Minibinder design against hypoxic response protein 1

The most distinctive residue of this site is a phenylalanine, a large greasy ring on a helix otherwise crowded with glutamates. It belongs to hypoxic response protein 1, a bacterial protein, and the binder is a 91-residue helical minibinder.

Target sequence: MSVGRICIREVDVIGPDESARVAASRMHARKVGTLIVVDQSMTPVGLVTDRDLTIRVLAEGKDAHRTTVRQIMSAAPSTVQEDTSIEDALAIMRSGTFRRLPVVDEDDQLVGILSLDDILELLAEEFSEIGWLLKQEEPGSLGERWQSGVGPEA

Starting binder sequence: DSEEEIERRKALAKKIRAPISEKLAPVPERIGAGRIESRLNILEAVLYTLGPDDFVALFIRKNENFIKKSDLFQELVELYKKYMEAFEANQ

Folding the sequences together gives this model.
């Protein structure tokens, strides 16, 4: 299973020289809490979140119109490619405590975003489908063995 | 996350993977052994990645509808709870 099969390809982006005010407005308009910061080549250079805006702009009393995304972003994000395995992507998420990774092509240009939530949903769907397929191969027996309910005398 | 905690999660992941893998054997031809192995690898990586609170909040609760529809998934969740409780009592 590779990253390219799971990643979301419509990704909300922002430039590092755009203001925190624009970042906040874009998050609001797009109904997202995270923007990928990309340079003019669409290469990921950072991540900026609504939490960054709350803590690094509002809590620190900075002017949102004069504060740039570069000043408040998490720089140099770890990235993955479309052919990266999900296991390897999870290892990168674990090592840096990331919940999202930008997905890039061979030229290091953004093509998507991988989220931990999407991986977890896929895993749940796959085990549900496999469980259903196993019932079709062994009619009645697997379902009865896995249902640890009460018998007739309960 | 300490190195000790990561090693504990690895041990937990292997303890959960083994009975699930055994239950899936022999693998029916239409499912395929490669698909099963791939999903077990991802499951193990998820168990390494998430602590117990995140596994409950991000995996179990957010996917409740799939869990309710799948005996295999329900067994996975029960094995996780069983072995996580044992590891917490042992630590």
């Amino acid at each position: 299973m590779s990253v390219g099969r799971i990643c979301i390809r419509e990704v909300d982006v922002i430039g590092p020289d755009e203001s925190a005010r624009v970042a906040a407005s874009r998050m609001h308009a797009r109904k997202v809490g995270t923007l990928i910061v990309v340079d003019q080549s669409m290469t990921p250079v950072g991540l900026v979140t609504d939490r960054d805006l709350t803590i690094r702009v509002l809590a620190e009393g900075k002017d949102a119109h004069r504060t740039t995304v570069r000043q408040i972003m998490s720089a140099a994000p770890s990235t993955v490619q479309e052919d990266t395995s999900i296991e390897d992507a999870l290892a990168i998420m674990r090592s840096g405590t990331f919940r999202r990774l930008p997905v890039v092509d061979e030229d290091d240009q953004l093509v998507g975003i991988l989220s931990l939530d999407d991986i977890l949903e896929l895993l749940a769907e796959e085990f549900s489908e496999i469980g259903w397929l196993l019932k079709q191969e062994e009619p009645g027996s697997l379902g009865e063995r896995w249902q640890s309910g009460v018998g007739p005398e309960a | 996350d300490s190195e000790e905690e990561i090693e504990r999660r690895k041990a937990l992941a292997k303890k959960i993977r083994a009975p699930i893998s055994e239950k899936l054997a022999p693998v029916p031809e239409r499912i395929g052994a490669g698909r099963i192995e791939s999903r077990l690898n991802i499951l193990e990586a998820v168990l390494y990645t998430l602590g117990p609170d995140d596994f409950v909040a991000l995996f179990i609760r957010k996917n409740e509808n799939f869990i309710k529809k799948s005996d295999l998934f329900q067994e996975l969740v029960e094995l996780y709870k069983k072995y996580m409780e044992a590891f917490e009592a042992n630590q």

The phenylalanine is the target's Phe127. Around it, target residues Leu120, Leu123, Ala124 and Ile130 extend the greasy surface, while Glu126, Glu129 and Glu137 supply negative charge. Arg94 and Arg99 add positive charge at another edge. In the starting model, the binder's helix 2 set Leu43 and Val46 against the greasy strip and Arg35 and Arg39 near the glutamates. Helix 3 contributed Phe59 and Phe66, and helix 4 contributed Leu72 and Phe73. All structures and outcomes here are computed, read from how favourably a prediction model judged each interface, and none was measured.

Each variant below is compared with the working design, meaning the best one so far.

1. The first variant carried two mutations, Leu43→Gln on helix 2 and Leu50→Ser in the loop that follows it. Leu43 had rested against the target's Leu123 and Phe127, and Leu50 against its Leu120. Predicted binding was greatly reduced, and the working design stayed as it was. The model no longer placed the binder with confidence, so there were no new contacts to read. A likely reason is that both mutations put polar side chains where greasy ones had met greasy target residues, though the pair cannot be separated.

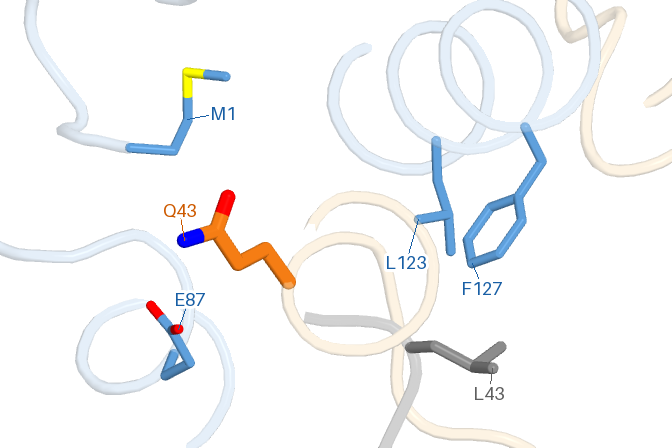
Leu43→Gln laid onto the earlier design's pose, with the old side chain in gray, the new one in orange and target residues Met1, Glu87, Leu123 and Phe127 in blue. In every panel, a dashed line is a polar contact in that particular model; the description keeps to bonds found in a majority of the models.

2. Next came a single mutation on helix 2, Tyr48→Glu. Tyr48 had only grazed the target's Arg94. The variant was predicted to strengthen binding and became the working design. Glu48 still made only slight contact with Arg94, while binder Arg39 no longer sat close to the like-charged Arg5 of the target. A negative side chain near Arg94 is probably favourable, but the contacts show little more than that.

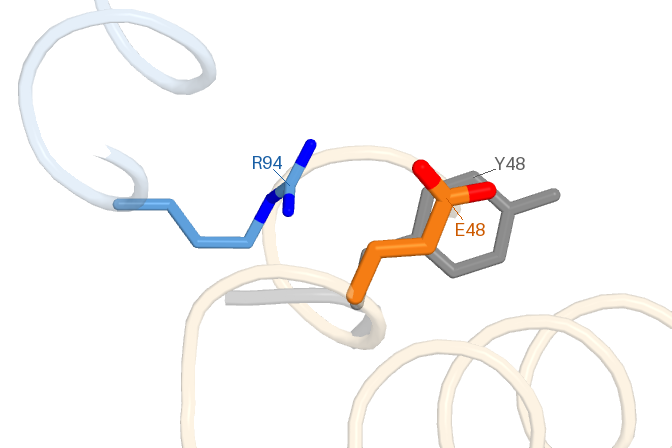
Tyr48→Glu, drawn with the target's Arg94.

3. This variant combined Arg39→Lys on helix 2 with Leu76→Met on helix 4. Arg39 had lain along the target's Glu126 and formed a salt bridge with it, and Leu76 had touched Phe127. The modelled interaction became much weaker, and the mutations were dropped. Lys39 kept the salt bridge and also reached Phe127 and Ile130, but Met76 had no steady contact. Elsewhere, binder Pro28 and Ile31 lost their contacts with the target's Leu134. Since the charge pair survived, the loss may lie more in the greasy contacts, but the two mutations were not tested apart.

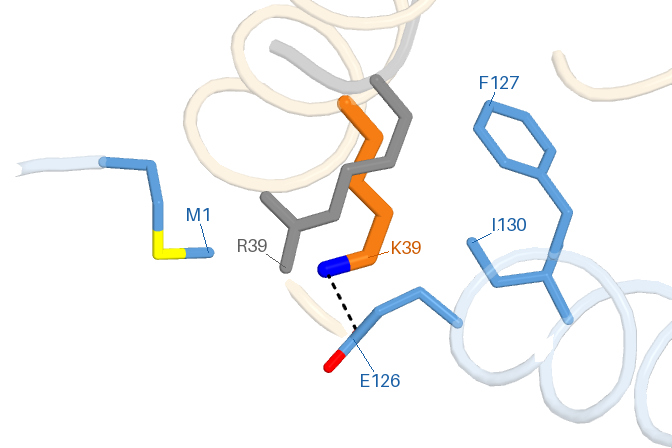
Arg39→Lys, with target residues Met1, Glu126, Phe127 and Ile130.

4. Ile6→Leu on helix 1 was paired with Phe59→Glu on helix 3. Ile6 had been at the fringe, near Arg94, whereas Phe59 had been in contact with the target's Leu120, Leu123 and Ala124. The pair was predicted to impair binding severely, and the working design was kept. The binder again had no reliable placement. A charged side chain facing three greasy residues is the likelier cause, since Ile6→Leu is a mild change at the edge.

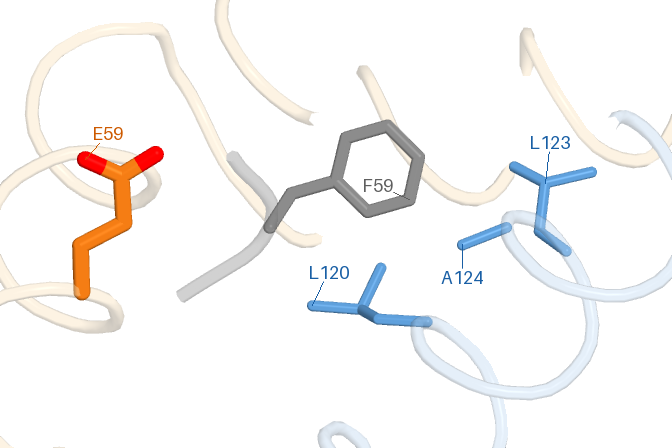
Phe59→Glu laid onto the earlier design's pose, with target residues Leu120, Leu123 and Ala124.

5. Two helix 3 mutations followed, Asp54→Glu and Asn63→Tyr. In the working design's model, Asp54 had no steady contact and Asn63 touched only the target's Ala124. Predicted binding was improved, and both mutations were carried forward. Glu54 formed a salt bridge with the target's Arg99, and Tyr63 spread over Leu120, Glu121 and Ala124. The longer acidic chain and the larger aromatic one both plausibly helped, but their shares are unknown.

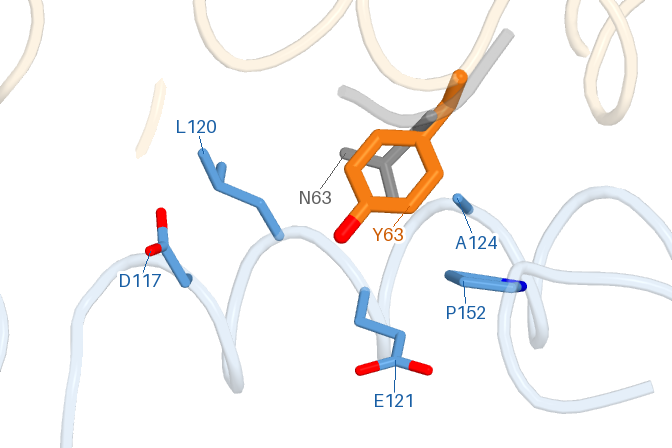
Asn63→Tyr, with target residues Asp117, Leu120, Glu121, Ala124 and Pro152.

6. Leu50→Trp was tried alone. Leu50, in the loop after helix 2, had been lying against the target's Leu120. The modelled interaction got far weaker, so Leu50 was retained. No dependable pose came out of the prediction. Tryptophan is greasy too, so its much greater bulk is the likelier problem.

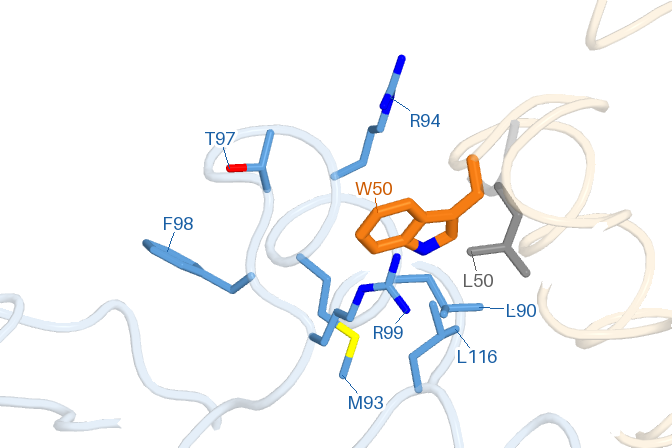
Leu50→Trp, with target residues Leu90, Met93, Arg94, Thr97, Phe98, Arg99 and Leu116.

7. The same loop position then received a charge, Leu50→Glu, again as a single mutation replacing the contact with Leu120. Predicted binding fell sharply, and the working design did not change. The model could not settle on a placement here either. Glutamate is closer to leucine in size than tryptophan is, so its charge beside a greasy residue probably matters most.

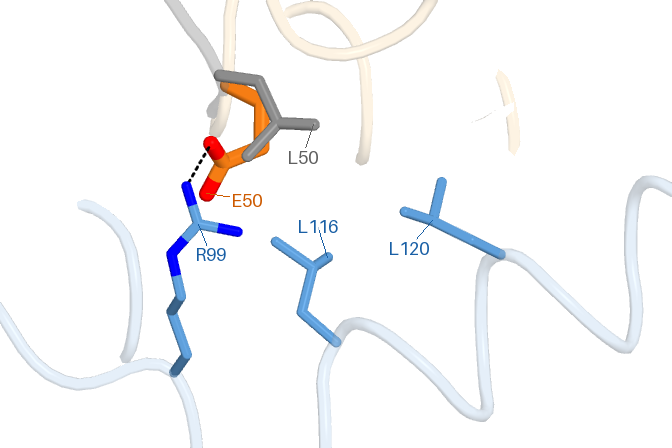
Leu50→Glu, with target residues Arg99, Leu116 and Leu120.

8. Leu43→Phe on helix 2 came together with Phe59→Tyr on helix 3. Leu43 had covered the target's Leu123 and Phe127, and Phe59 had covered Leu120, Leu123 and Ala124. The variant was predicted to weaken binding and was set aside. Phe43 kept both contacts, while Tyr59 lost Ala124. There were gains as well: binder Leu40 met Phe127, and Tyr63 hydrogen-bonded to the backbone of the target's Glu121. The added ring at 43 or the added hydroxyl at 59 may have fitted poorly, but the contacts do not say which.

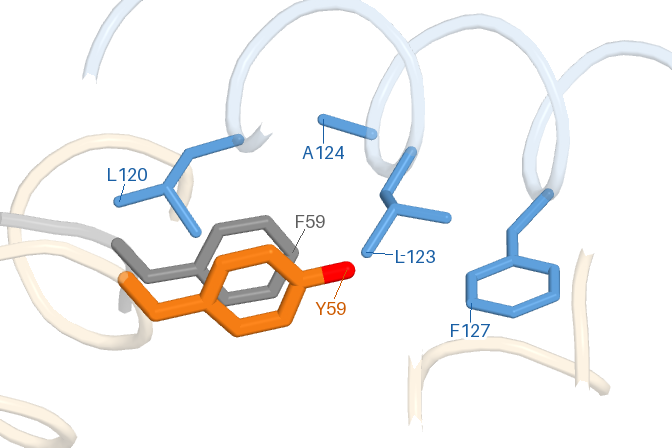
Phe59→Tyr, with target residues Leu120, Leu123, Ala124 and Phe127.

9. Two more helix 2 mutations were Ser38→Pro and Asn41→Thr. Ser38 had come only marginally near the target's Met1 and Glu87, and Asn41 had rested on Glu87. Predicted binding was greatly reduced, and neither mutation was kept. The pose was lost. Proline tends to disrupt the middle of a helix, which probably counted for more than any lost contact, although Asn41→Thr could have contributed.

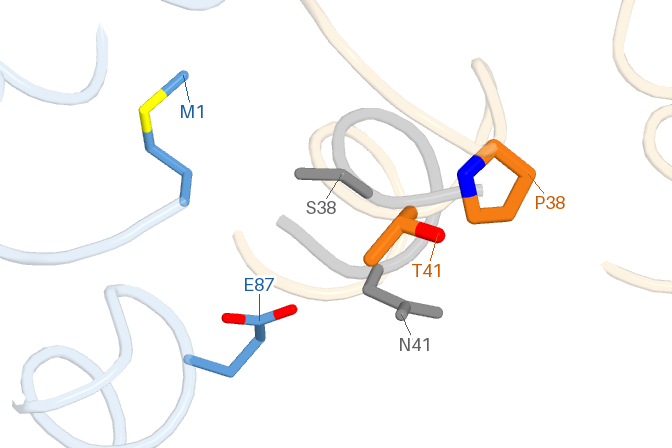
Asn41→Thr and Ser38→Pro laid onto the earlier design's pose, with target residues Met1 and Glu87.

10. Leu43→Met was joined by Lys69→Leu near the end of helix 3. Leu43 had touched the target's Leu123 and Phe127, and Lys69 had made no steady contact. The pair was predicted to impair binding badly, and the working design stood. Met43 kept Phe127 but lost Leu123. Leu69 gained Ala124, Phe127 and Ser128, and Tyr63 hydrogen-bonded to the backbone of Glu121. More greasy contact did not bring a better prediction, and these contacts do not explain so large a drop.

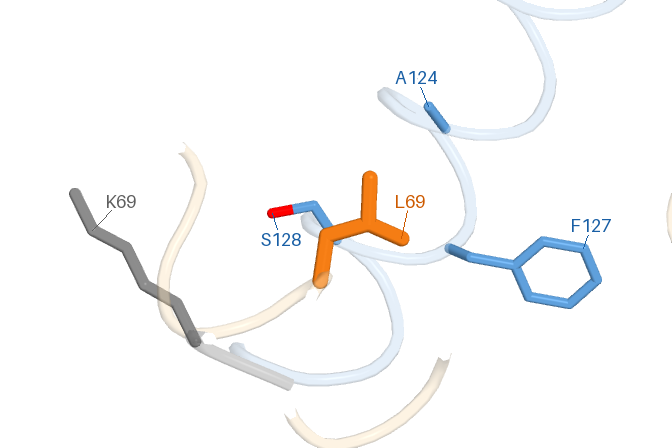
Lys69→Leu, with the old binder laid onto the new pose and target residues Ala124, Phe127 and Ser128.

11. Pro28→Val, in the loop before helix 2, was combined with Phe55→Tyr on helix 3. Pro28 had contacted the target's Leu134 and Glu137, and Phe55 had no steady contact. The modelled interaction weakened greatly, and both mutations were discarded. Neither new side chain held a steady contact. Binder Pro26 and Val27 moved onto Leu134, but Ile36 lost Ile130, Leu50 lost Leu120 and Phe59 lost Leu123. Proline is more rigid than valine, so the loop may have shifted, though Phe55→Tyr could also be involved.

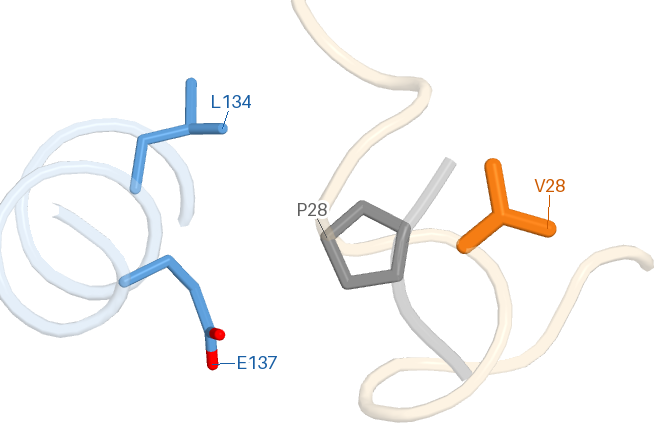
Pro28→Val, with target residues Leu134 and Glu137.

12. Two loop residues changed next, Arg30→Gln and Ser70→Ala. Arg30 had hydrogen-bonded to the target's Gln136 and paired with the charge of Glu137, and Ser70 had hydrogen-bonded to the backbone of Phe127. Predicted binding was reduced, and the working design remained. Gln30 now lay against Leu133, and Ala70 against Ser128. The likely reason is lost polar contacts, since glutamine has no charge to offer Glu137 and alanine's side chain cannot hydrogen-bond.

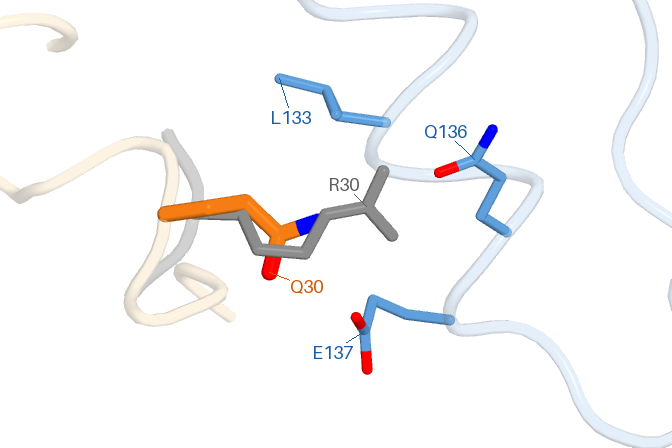
Arg30→Gln, with target residues Leu133, Gln136 and Glu137.

13. Helix 2 was changed again, with Ser38→Met and Ala45→Asn. Ser38 had made marginal contact with the target's Met1 and Glu87, and Ala45 had fitted against Glu87 and Leu90. The variant was predicted to weaken binding by a large margin and was not adopted. Met38 reached Met1, and Asn45 kept both of its neighbours. However, binder Arg35 lost its salt bridges with Glu126 and Glu129. Those lost charge pairs are a plausible reason, but which mutation disturbed them is unclear.

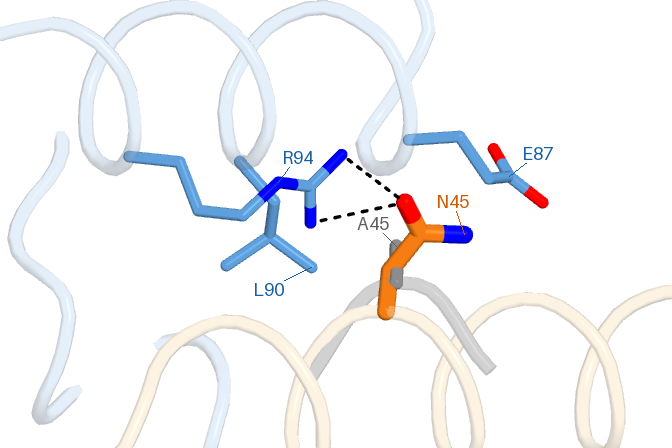
Ala45→Asn, with target residues Glu87, Leu90 and Arg94.

14. Glu48→Thr on helix 2 was tested with Phe73→Glu on helix 4. Glu48 had been only lightly in contact with the target's Arg94, while Phe73 had covered Ala124 and Phe127. Predicted binding dropped heavily, and Glu48 and Phe73 were retained. Thr48 stayed at the margin of Arg94, and Glu73 touched only Ser128. Exchanging a greasy ring for a negative charge beside Phe127 and the target's glutamates probably hurt, but losing Glu48's charge may have added to it.

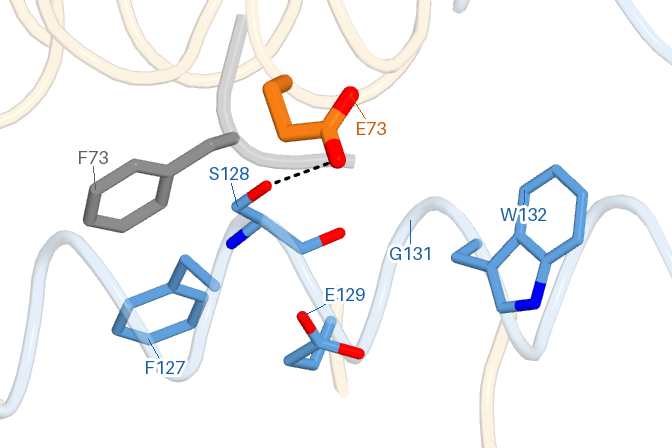
Phe73→Glu, with the old binder laid onto the new pose and target residues Phe127, Ser128, Glu129, Gly131 and Trp132.

15. Ser38→Ala on helix 2 was paired with Lys69→Arg on helix 3. Ser38 had grazed the target's Met1 and Glu87, and Lys69 had no steady contact. The modelled interaction got weaker, and the working design was unchanged. Neither Ala38 nor Arg69 made a steady contact, so the interface offers no clear explanation.

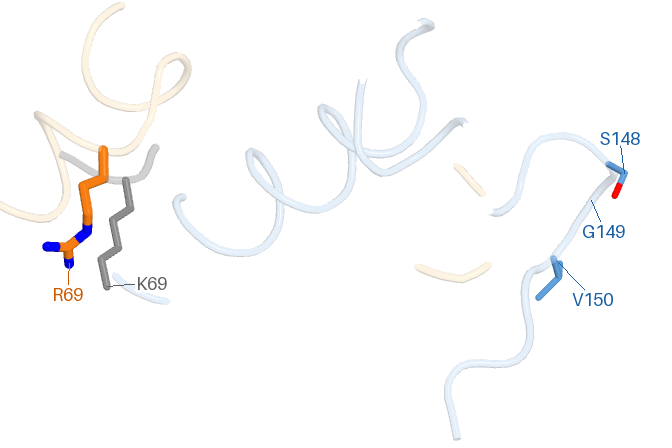
Lys69→Arg, with target residues Ser148, Gly149 and Val150.

16. Two phenylalanines were shortened together, Phe66→Leu on helix 3 and Phe73→Leu on helix 4. Phe66 had touched the target's Ala124, Glu125, Ser128 and Val150, and Phe73 had touched Ala124 and Phe127. The pair was predicted to improve binding and was carried forward. Leu66 gave up only Val150, and Leu73 added Ser128. Binder Leu40 also reached Phe127, and Tyr63 hydrogen-bonded to the backbone of Glu121. Smaller greasy side chains perhaps let the helices fit more closely, though neither mutation was tested alone.

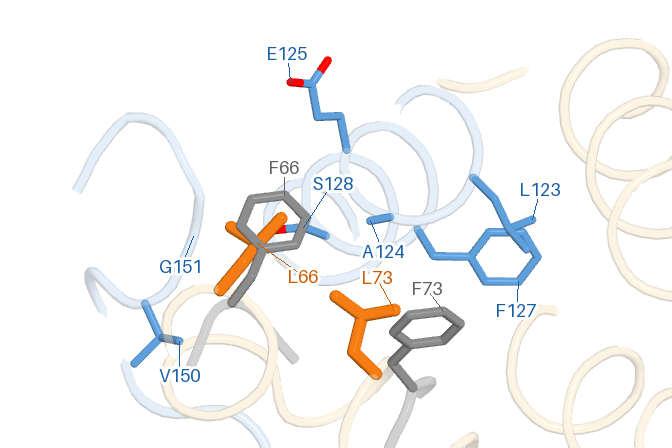
Phe66→Leu and Phe73→Leu, with target residues Leu123, Ala124, Glu125, Phe127, Ser128, Val150 and Gly151.

17. The last variant carried Tyr63→His on helix 3 and Leu72→Val on helix 4. Tyr63 had contacted the target's Leu120, Glu121 and Ala124 and hydrogen-bonded to the backbone of Glu121. Leu72 had covered Phe127, Ile130 and Gly131. Predicted binding was essentially unchanged, and the working design was kept. His63 lost Leu120 and the hydrogen bond, and Val72 held only Phe127. Binder Leu24 gained Phe127 and Ile42 gained Leu123, which may have offset those losses.

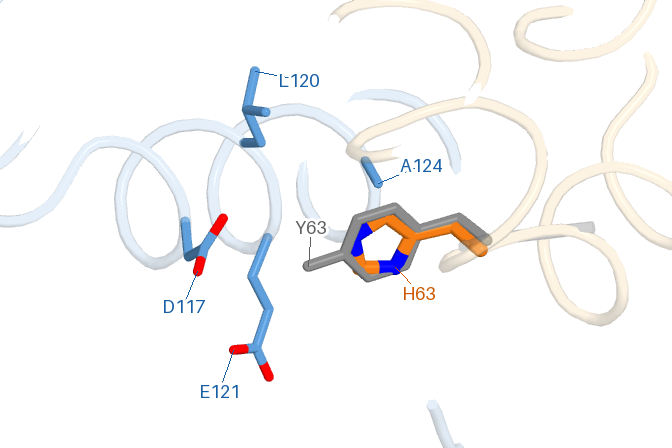
Tyr63→His, with target residues Asp117, Leu120, Glu121 and Ala124.

The best design overall was therefore the one from variant 16, carrying Tyr48→Glu, Asp54→Glu, Asn63→Tyr, Phe66→Leu and Phe73→Leu. Its predicted binding was far better than the starting design's. In its final model, Glu48 formed a salt bridge with the target's Arg94, and Glu54 formed one with Arg99.

Final binder sequence: DSEEEIERRKALAKKIRAPISEKLAPVPERIGAGRIESRLNILEAVLETLGPDEFVALFIRKYENLIKKSDLLQELVELYKKYMEAFEANQ

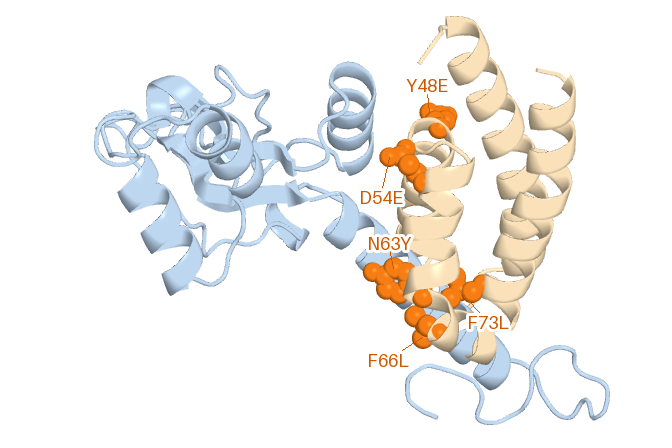
The whole final complex, with the target in pale blue, the binder in pale orange and the side chains that differ from the start as orange spheres.

What this target wants from a binder, as far as the predictions go, is a closely fitted greasy core with charges matched around it. The core faces the target's Leu120, Leu123, Ala124 and Phe127. The clearest position is binder residue 50, where leucine was favoured and both tryptophan and glutamate, each tested alone, were heavily disfavoured. Leucine at 43 and phenylalanine at 59 also look worth keeping, although every change there came with another mutation. Leucine was accepted at 66 and 73 as a pair, while glutamate at 73 appeared in a variant that did much worse. At 63, tyrosine arrived in an improved pair, and histidine was tolerated alongside a second change.

Around the core, the predictions favour acidic side chains facing Arg94 and Arg99. Glutamate at 48 has the support of a single-mutation test, whereas glutamate at 54 was tested only with Tyr63. Basic side chains suit the target's glutamates: Arg30 near Glu137, and Arg35 and Arg39 near Glu126. Arg35 itself was never changed, and the evidence for the other two comes from pairs.

The things to avoid are polar or charged side chains against the greasy strip, excess bulk at 50 and, more tentatively, proline within helix 2 or the loss of Pro28 before it. Extra contact is not a reliable guide on its own, since Leu69 gained greasy contacts in a variant predicted to bind much less well.